Client: The target is UPF0122 protein HLPCO_000091, from the Terrabacteria group.

Target sequence: MPDLLEKTLEINLLIDFYGNLLTNKQVNYVEQYYFDNLSLSEIAESFNVSRNAIYDNVTRTVKQLYKYENKLSLVKKYKIRTRIINQLREQYKYQKEIDDLLLELERIDLK

Starting minibinder: DRKLRRLKGILRLATRMYEAYKASGDDSPETQRALAYAREVIDEAQEQIALVLEELARRAAAQ

Modelled complex:
Amino acid sequence: MPDLLEKTLEINLLIDFYGNLLTNKQVNYVEQYYFDNLSLSEIAESFNVSRNAIYDNVTRTVKQLYKYENKLSLVKKYKIRTRIINQLREQYKYQKEIDDLLLELERIDLK
Amino acid sequence: DRKLRRLKGILRLATRMYEAYKASGDDSPETQRALAYAREVIDEAQEQIALVLEELARRAAAQ
Repeated sequence: MPDLLEKTLEINLLIDFYGNLLTNKQVNYVEQYYFDNLSLSEIAESFNVSRNAIYDNVTRTVKQLYKYENKLSLVKKYKIRTRIINQLREQYKYQKEIDDLLLELERIDLK
Repeated sequence: DRKLRRLKGILRLATRMYEAYKASGDDSPETQRALAYAREVIDEAQEQIALVLEELARRAAAQ
């Protein structure tokens, strides 16, 4: 259970940064499996394909996401940036001018 | 919104994990760590959902 949650969190970040580099089909299968709590069999039935076809697509898609991250490190850099933002927020006790700038930095990643 | 969909999925998964460990009645250090982890994920997901909803509201108001 913790391993599935941790994997799901990681895949969410990978999709945030690299999802636009995937086909809609690839993203849709990964989202159904990891975020919609659908079994491979349920996904396969809805698309009239085999369970193994869904598994293979999801597996290749996840490997491709990690390939992008291995080259570009956008998730790693986001985690470092977030840690620094949280430290600044704590150190300056949410001073409005600084808090507004920190919120602006966080909003860049919501796009 | 695809991001909101994924965040809601994370929230459901973390909530289910929390409830399962809490219902087990197990006081082991492993279970307490799992409960704390699940709680942290729930809180972070709720914060991120709120941020996404605020951004969607700003975009709608700018129409």

All structures and binding effects here are computed, not measured.

With the starting design as the reference, what do the binder changes R6K, L13N and M17Y do?

Consultant: This mutant is predicted to bind far worse. On binder helix 1, K6 keeps arginine's salt bridge to target D16 but loses the one to E31. N13 trades packing on target L5 and T8 for hydrogen bonds, and Y17 loses target M1 and P2. Any of these could matter.

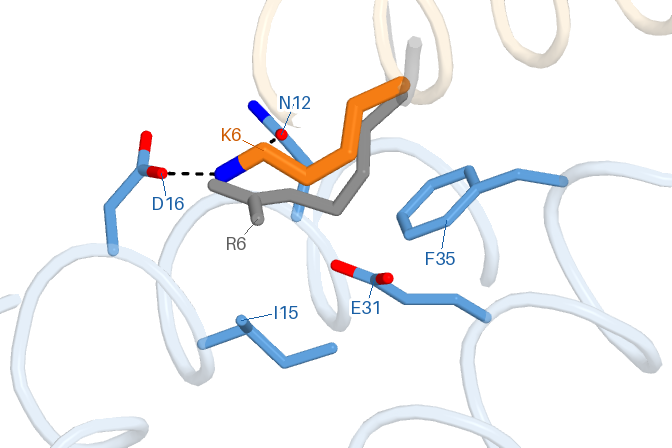
R6K near target N12, D16 and E31, with the old side chain gray, the new one orange and target residues blue. Throughout, dashed lines are the polar contacts of just the one model drawn; a bond that most other predictions lack is treated as absent in the text.

Client: What about R6Y, R16E and M17L?

Consultant: Predicted binding is far worse, with no reliable pose. Tyrosine lacks the charge that pairs binder R6 with target D16 and E31, a plausible cause, though the other helix 1 changes may contribute.

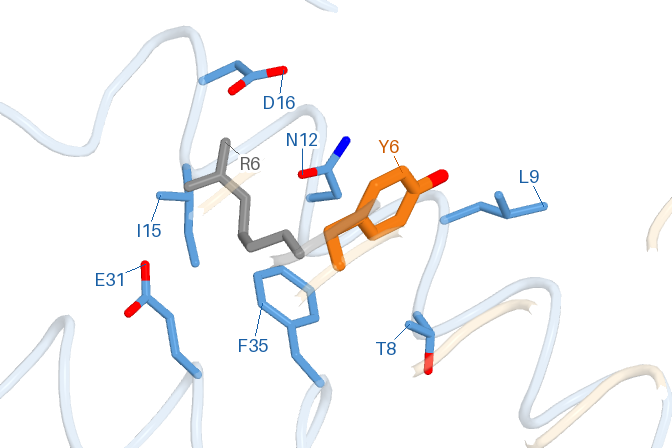
R6Y with target N12, D16, E31 and F35.

Client: And R2K, L13F and V41L?

Consultant: It is expected to bind much worse, and its placement is uncertain. In the reference, binder R2 pairs with target E31, while binder L13 and V41, the latter on helix 2, both touch target L5. Larger side chains might crowd that patch.

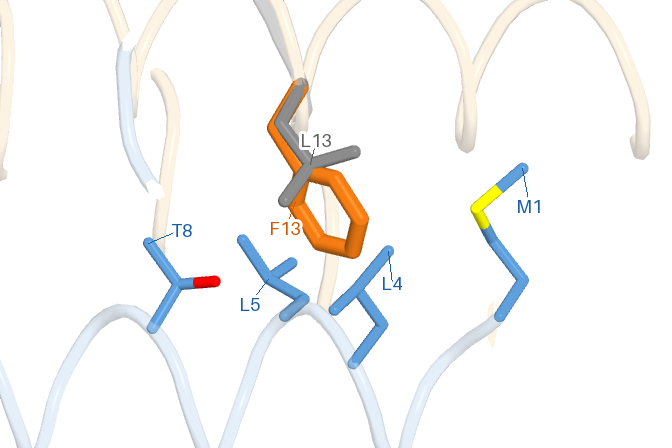
L13F laid onto the reference pose, beside target L4, L5 and T8.

Client: How do Y37S, L51I and E55A fare?

Consultant: The mutant is predicted to bind far worse. Of these helix 2 positions, only 37 has a lasting contact in the reference. Its ring rests on target L5, whereas serine just grazes target M1, so lost nonpolar packing is the likeliest explanation.

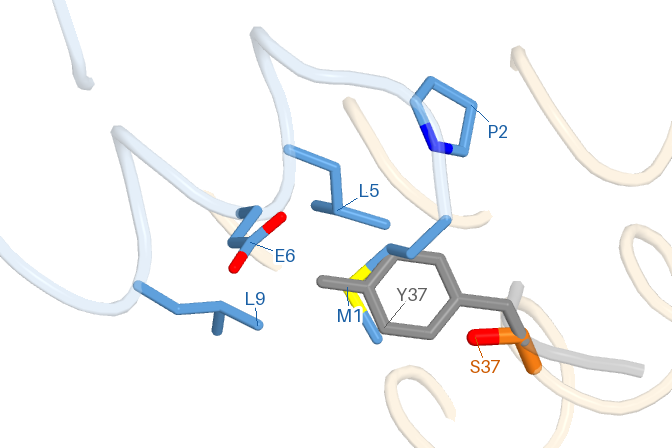
Y37S near target M1, L5 and L9.

Client: What happens with R2M, K3R and Y21F?

Consultant: Modelled binding is much worse. Binder M2 still touches target E31 but cannot form a salt bridge, and F21 loses a faint contact with the target's N-terminus. Binder R3 keeps the bridge to target D16 and reaches L110, apparently without compensating.

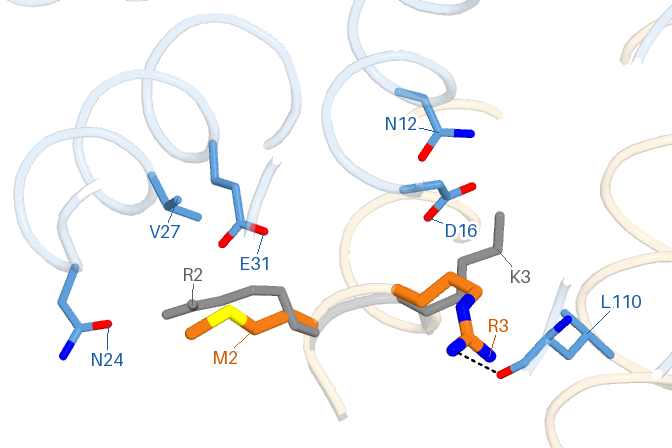
K3R and R2M with target D16, V27, E31 and L110.

Client: And with R2H, L13W and M17V?

Consultant: This one is predicted to bind worse. Binder H2 offers target E31 a hydrogen bond in place of a salt bridge, and W13 exchanges target T8 for N37. The short V17 loses methionine's packing on target M1, P2 and L5.

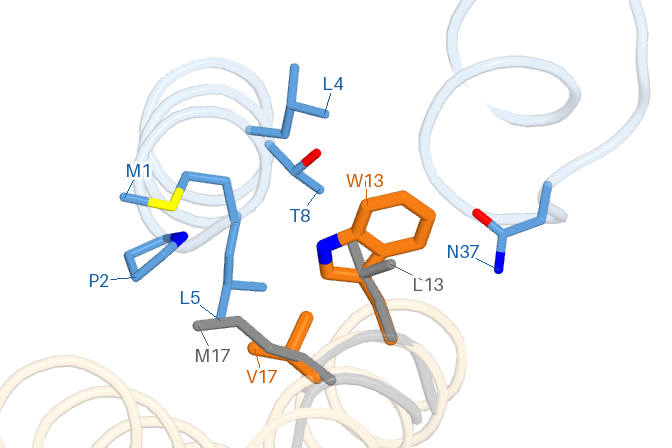
L13W and M17V near target M1, P2, L5 and N37.

Client: What do Y37F and E47H do?

Consultant: Together they are predicted to make it bind better, and this mutant becomes the reference. Without the hydroxyl, binder F37 lies against target E6 and L9 as well as L5, suggesting a good match to this largely nonpolar patch. H47 hydrogen-bonds to target E106, which the former glutamate may have repelled. Either change could be responsible.

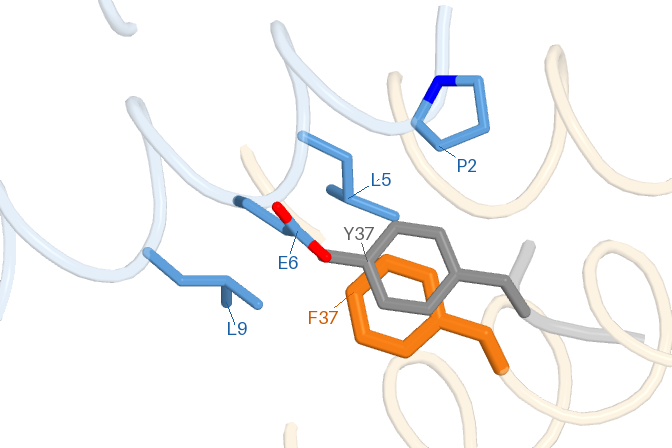
Y37F beside target L5, E6 and L9.

Client: How about A14S, E55P and R58E?

Consultant: Expected binding is worse than the new reference's. Binder S14 still touches target L5, but brings a polar group to a greasy surface. P55 may distort helix 2, and E58 loses contact with target R107 despite its now complementary charge.

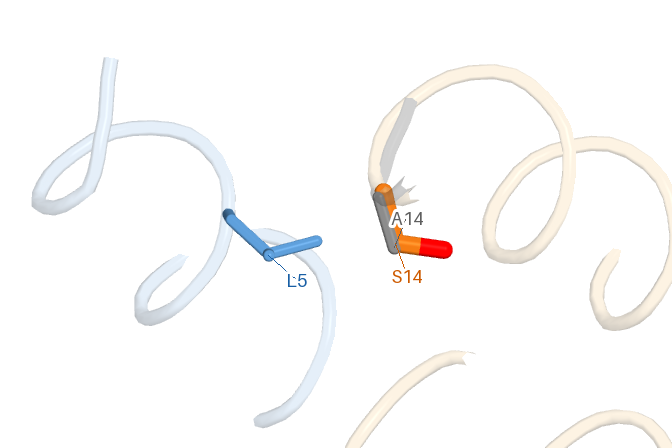
A14S beside target L5.

Client: What of K3M, Y21P and E55V?

Consultant: That mutant is predicted to bind far worse. Binder M3 gives up the salt bridge to target D16, while P21 loses target P2 and may disrupt helix 1. Extra packing on target L110, including by binder V55, seems a poor exchange.

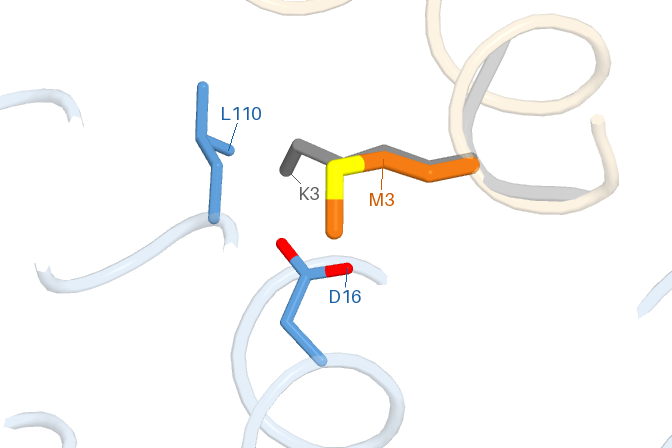
K3M with target D16 and L110.

Client: And A14M with M17F?

Consultant: The prediction is much worse binding. Both residues still touch target L5, but F17 loses target M1, and neighbouring binder L13 loses target L4 and T8. The added bulk may push this part of helix 1 away.

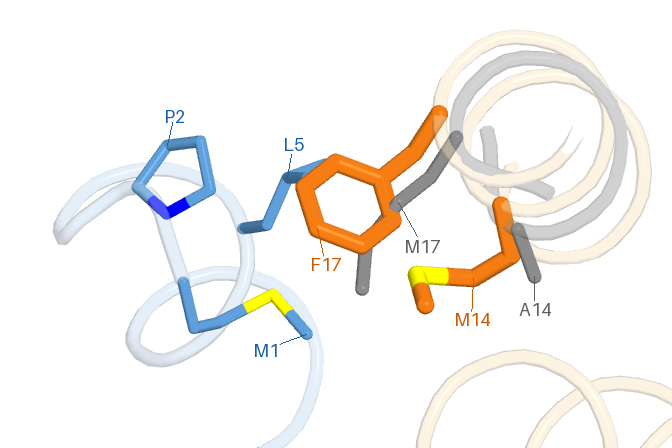
M17F and A14M near target M1, P2 and L5.

Client: What comes of G9V, A34N and V41A?

Consultant: This mutant is predicted to bind better and takes over as the reference. On helix 1, V9 packs against target F35, which glycine only brushed. Binder N34 grazes target P2, and A41 loosens contact with target L5 and L9, while binder Q48 gains a hydrogen bond to target Y78. Covering the aromatic ring may help, but no change is tested alone.

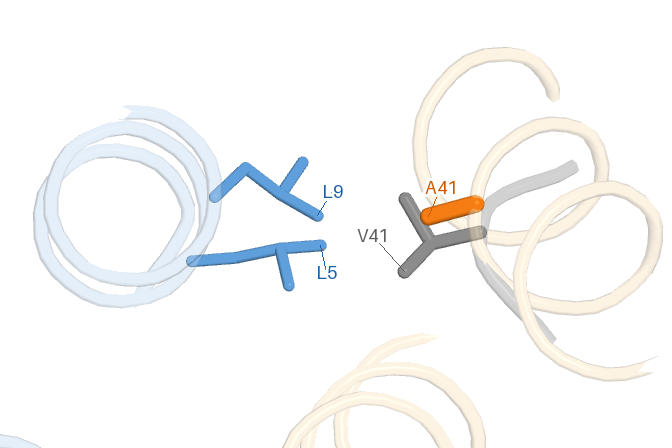
V41A beside target L5 and L9.

Client: How do I10V, A14T and R59A compare?

Consultant: Computed binding is far worse. The shorter V10, on helix 1, no longer reaches target F35. T14 stays on target L5, but binder L13 loses target L4 and L5, perhaps displaced by the branched threonine. Binder R59 had little contact to lose.

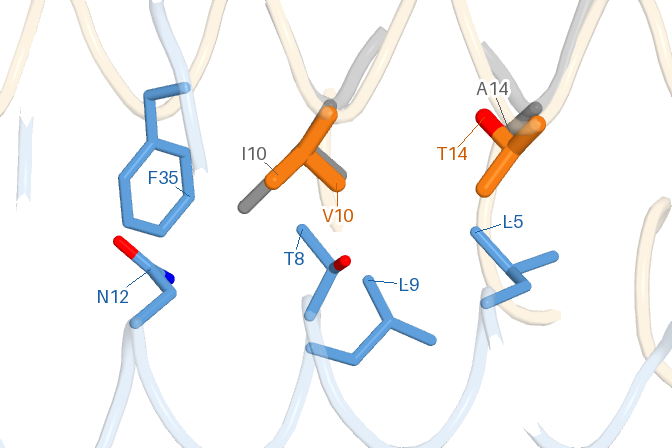
I10V and A14T with target L5, L9, N12 and F35.

Client: What about R6W, I10V and E55F?

Consultant: It is predicted to bind much worse. Binder W6 packs against the target but forfeits the salt bridges to its D16 and E31, and V10 retains only target L9. F55 settles on target L110, which apparently cannot offset those losses.

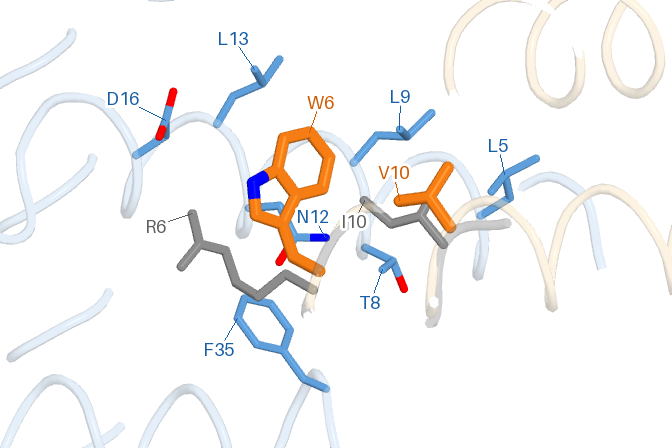
R6W and I10V near target L9, N12, D16 and F35.

Client: And R2E, L7A and A41R?

Consultant: Worse binding is predicted. Binder E2 puts a negative charge beside target E31, probably turning attraction into repulsion, and loses the hydrogen bond to target N28. A7 drops a faint contact with target N12, while R41 adds packing on target L5 and L9.

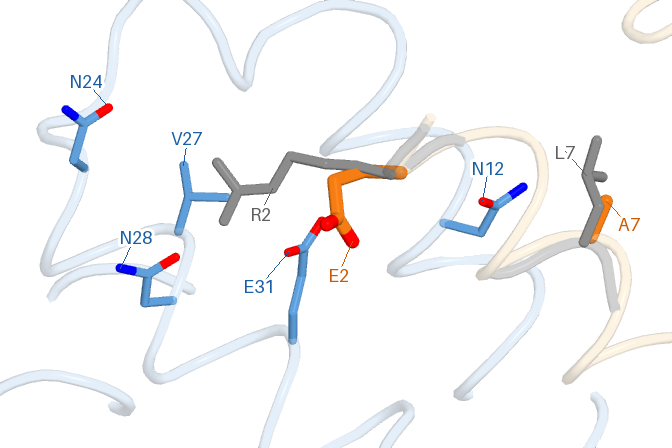
R2E and L7A with target N12, V27, N28 and E31.

Client: What do K3F and L13M do?

Consultant: The mutant is expected to bind worse. Binder F3 touches target D16 without pairing with its charge, and binder R6 also loses its bridge there. M13 keeps target L4 and L5 and adds T8, so the lost charge pairs look the likelier cause.

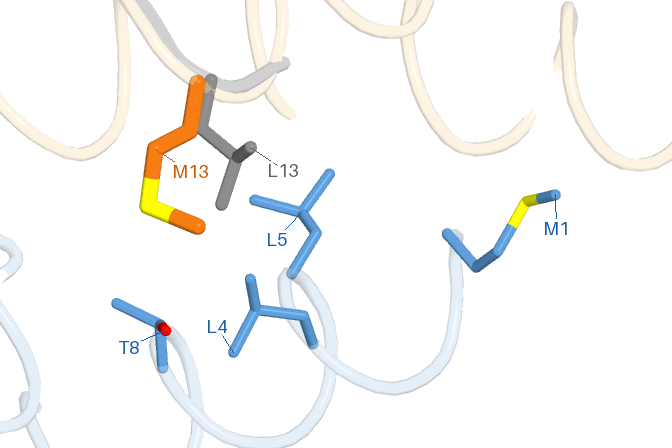
L13M beside target L4, L5 and T8.

Client: How about R6I, I10M and N34D?

Consultant: Predicted binding is far worse, and no dependable pose shows the new contacts. Isoleucine cannot reproduce binder R6's polar bonds to target N12, D16 and E31, and M10 may fit differently against target L9 and F35. Binder N34 is peripheral in the reference.

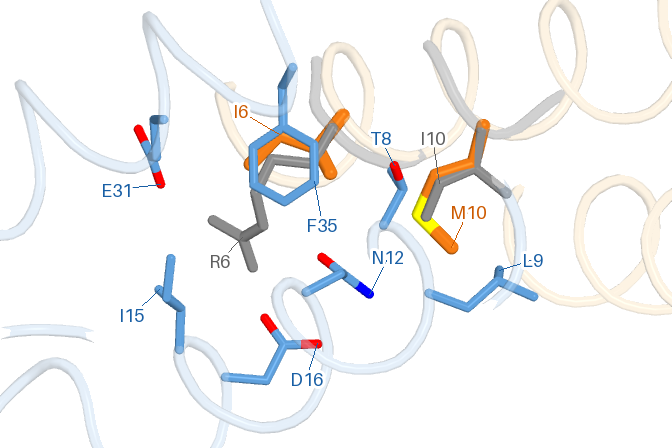
R6I and I10M near target L9, N12, D16, E31 and F35.

Client: Which design is best overall?

Consultant: The one carrying G9V, A34N, Y37F, V41A and E47H. It is predicted to bind far better than the start, with a confidently modelled interface.

Its sequence: DRKLRRLKVILRLATRMYEAYKASGDDSPETQRNLAFAREAIDEAQHQIALVLEELARRAAAQ

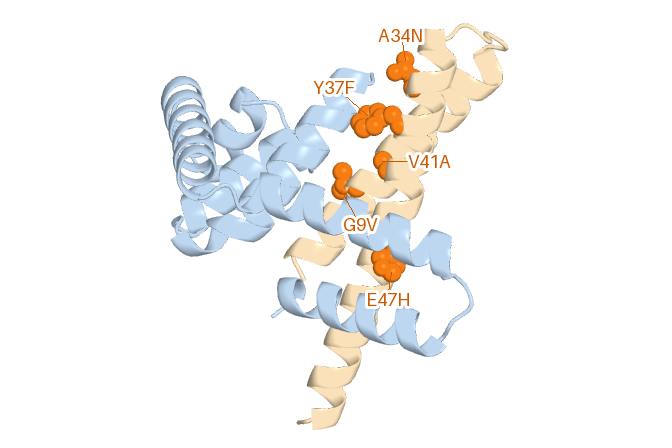
The whole final complex, with the target pale blue, the binder pale orange and side chains that differ from the start as orange spheres.

Client: So what does this target want from a binder?

Consultant: The predictions favor positive side chains on helix 1 facing the target's acids: binder R2 at target E31, K3 at target D16, R5 at target D36, and especially R6, which spans target D16 and E31. Every mutant replacing R6 is predicted to bind far worse, even with lysine.

They also favor closely fitted nonpolar side chains. Binder V9 and I10 cover target F35, while binder L13, a small A14, M17 and the F37 ring surround target L5. Further along helix 2, the favored design has hydrogen-bonding side chains, H47 and Q48, facing target E106 and Y78.

Since the changes always come in groups, each preference is an inference. On that footing, the predictions argue against removing those positive charges, shortening binder I10, losing the ring at binder position 37, putting polar or bulky residues at binder positions 13 and 14, and placing proline within the helices.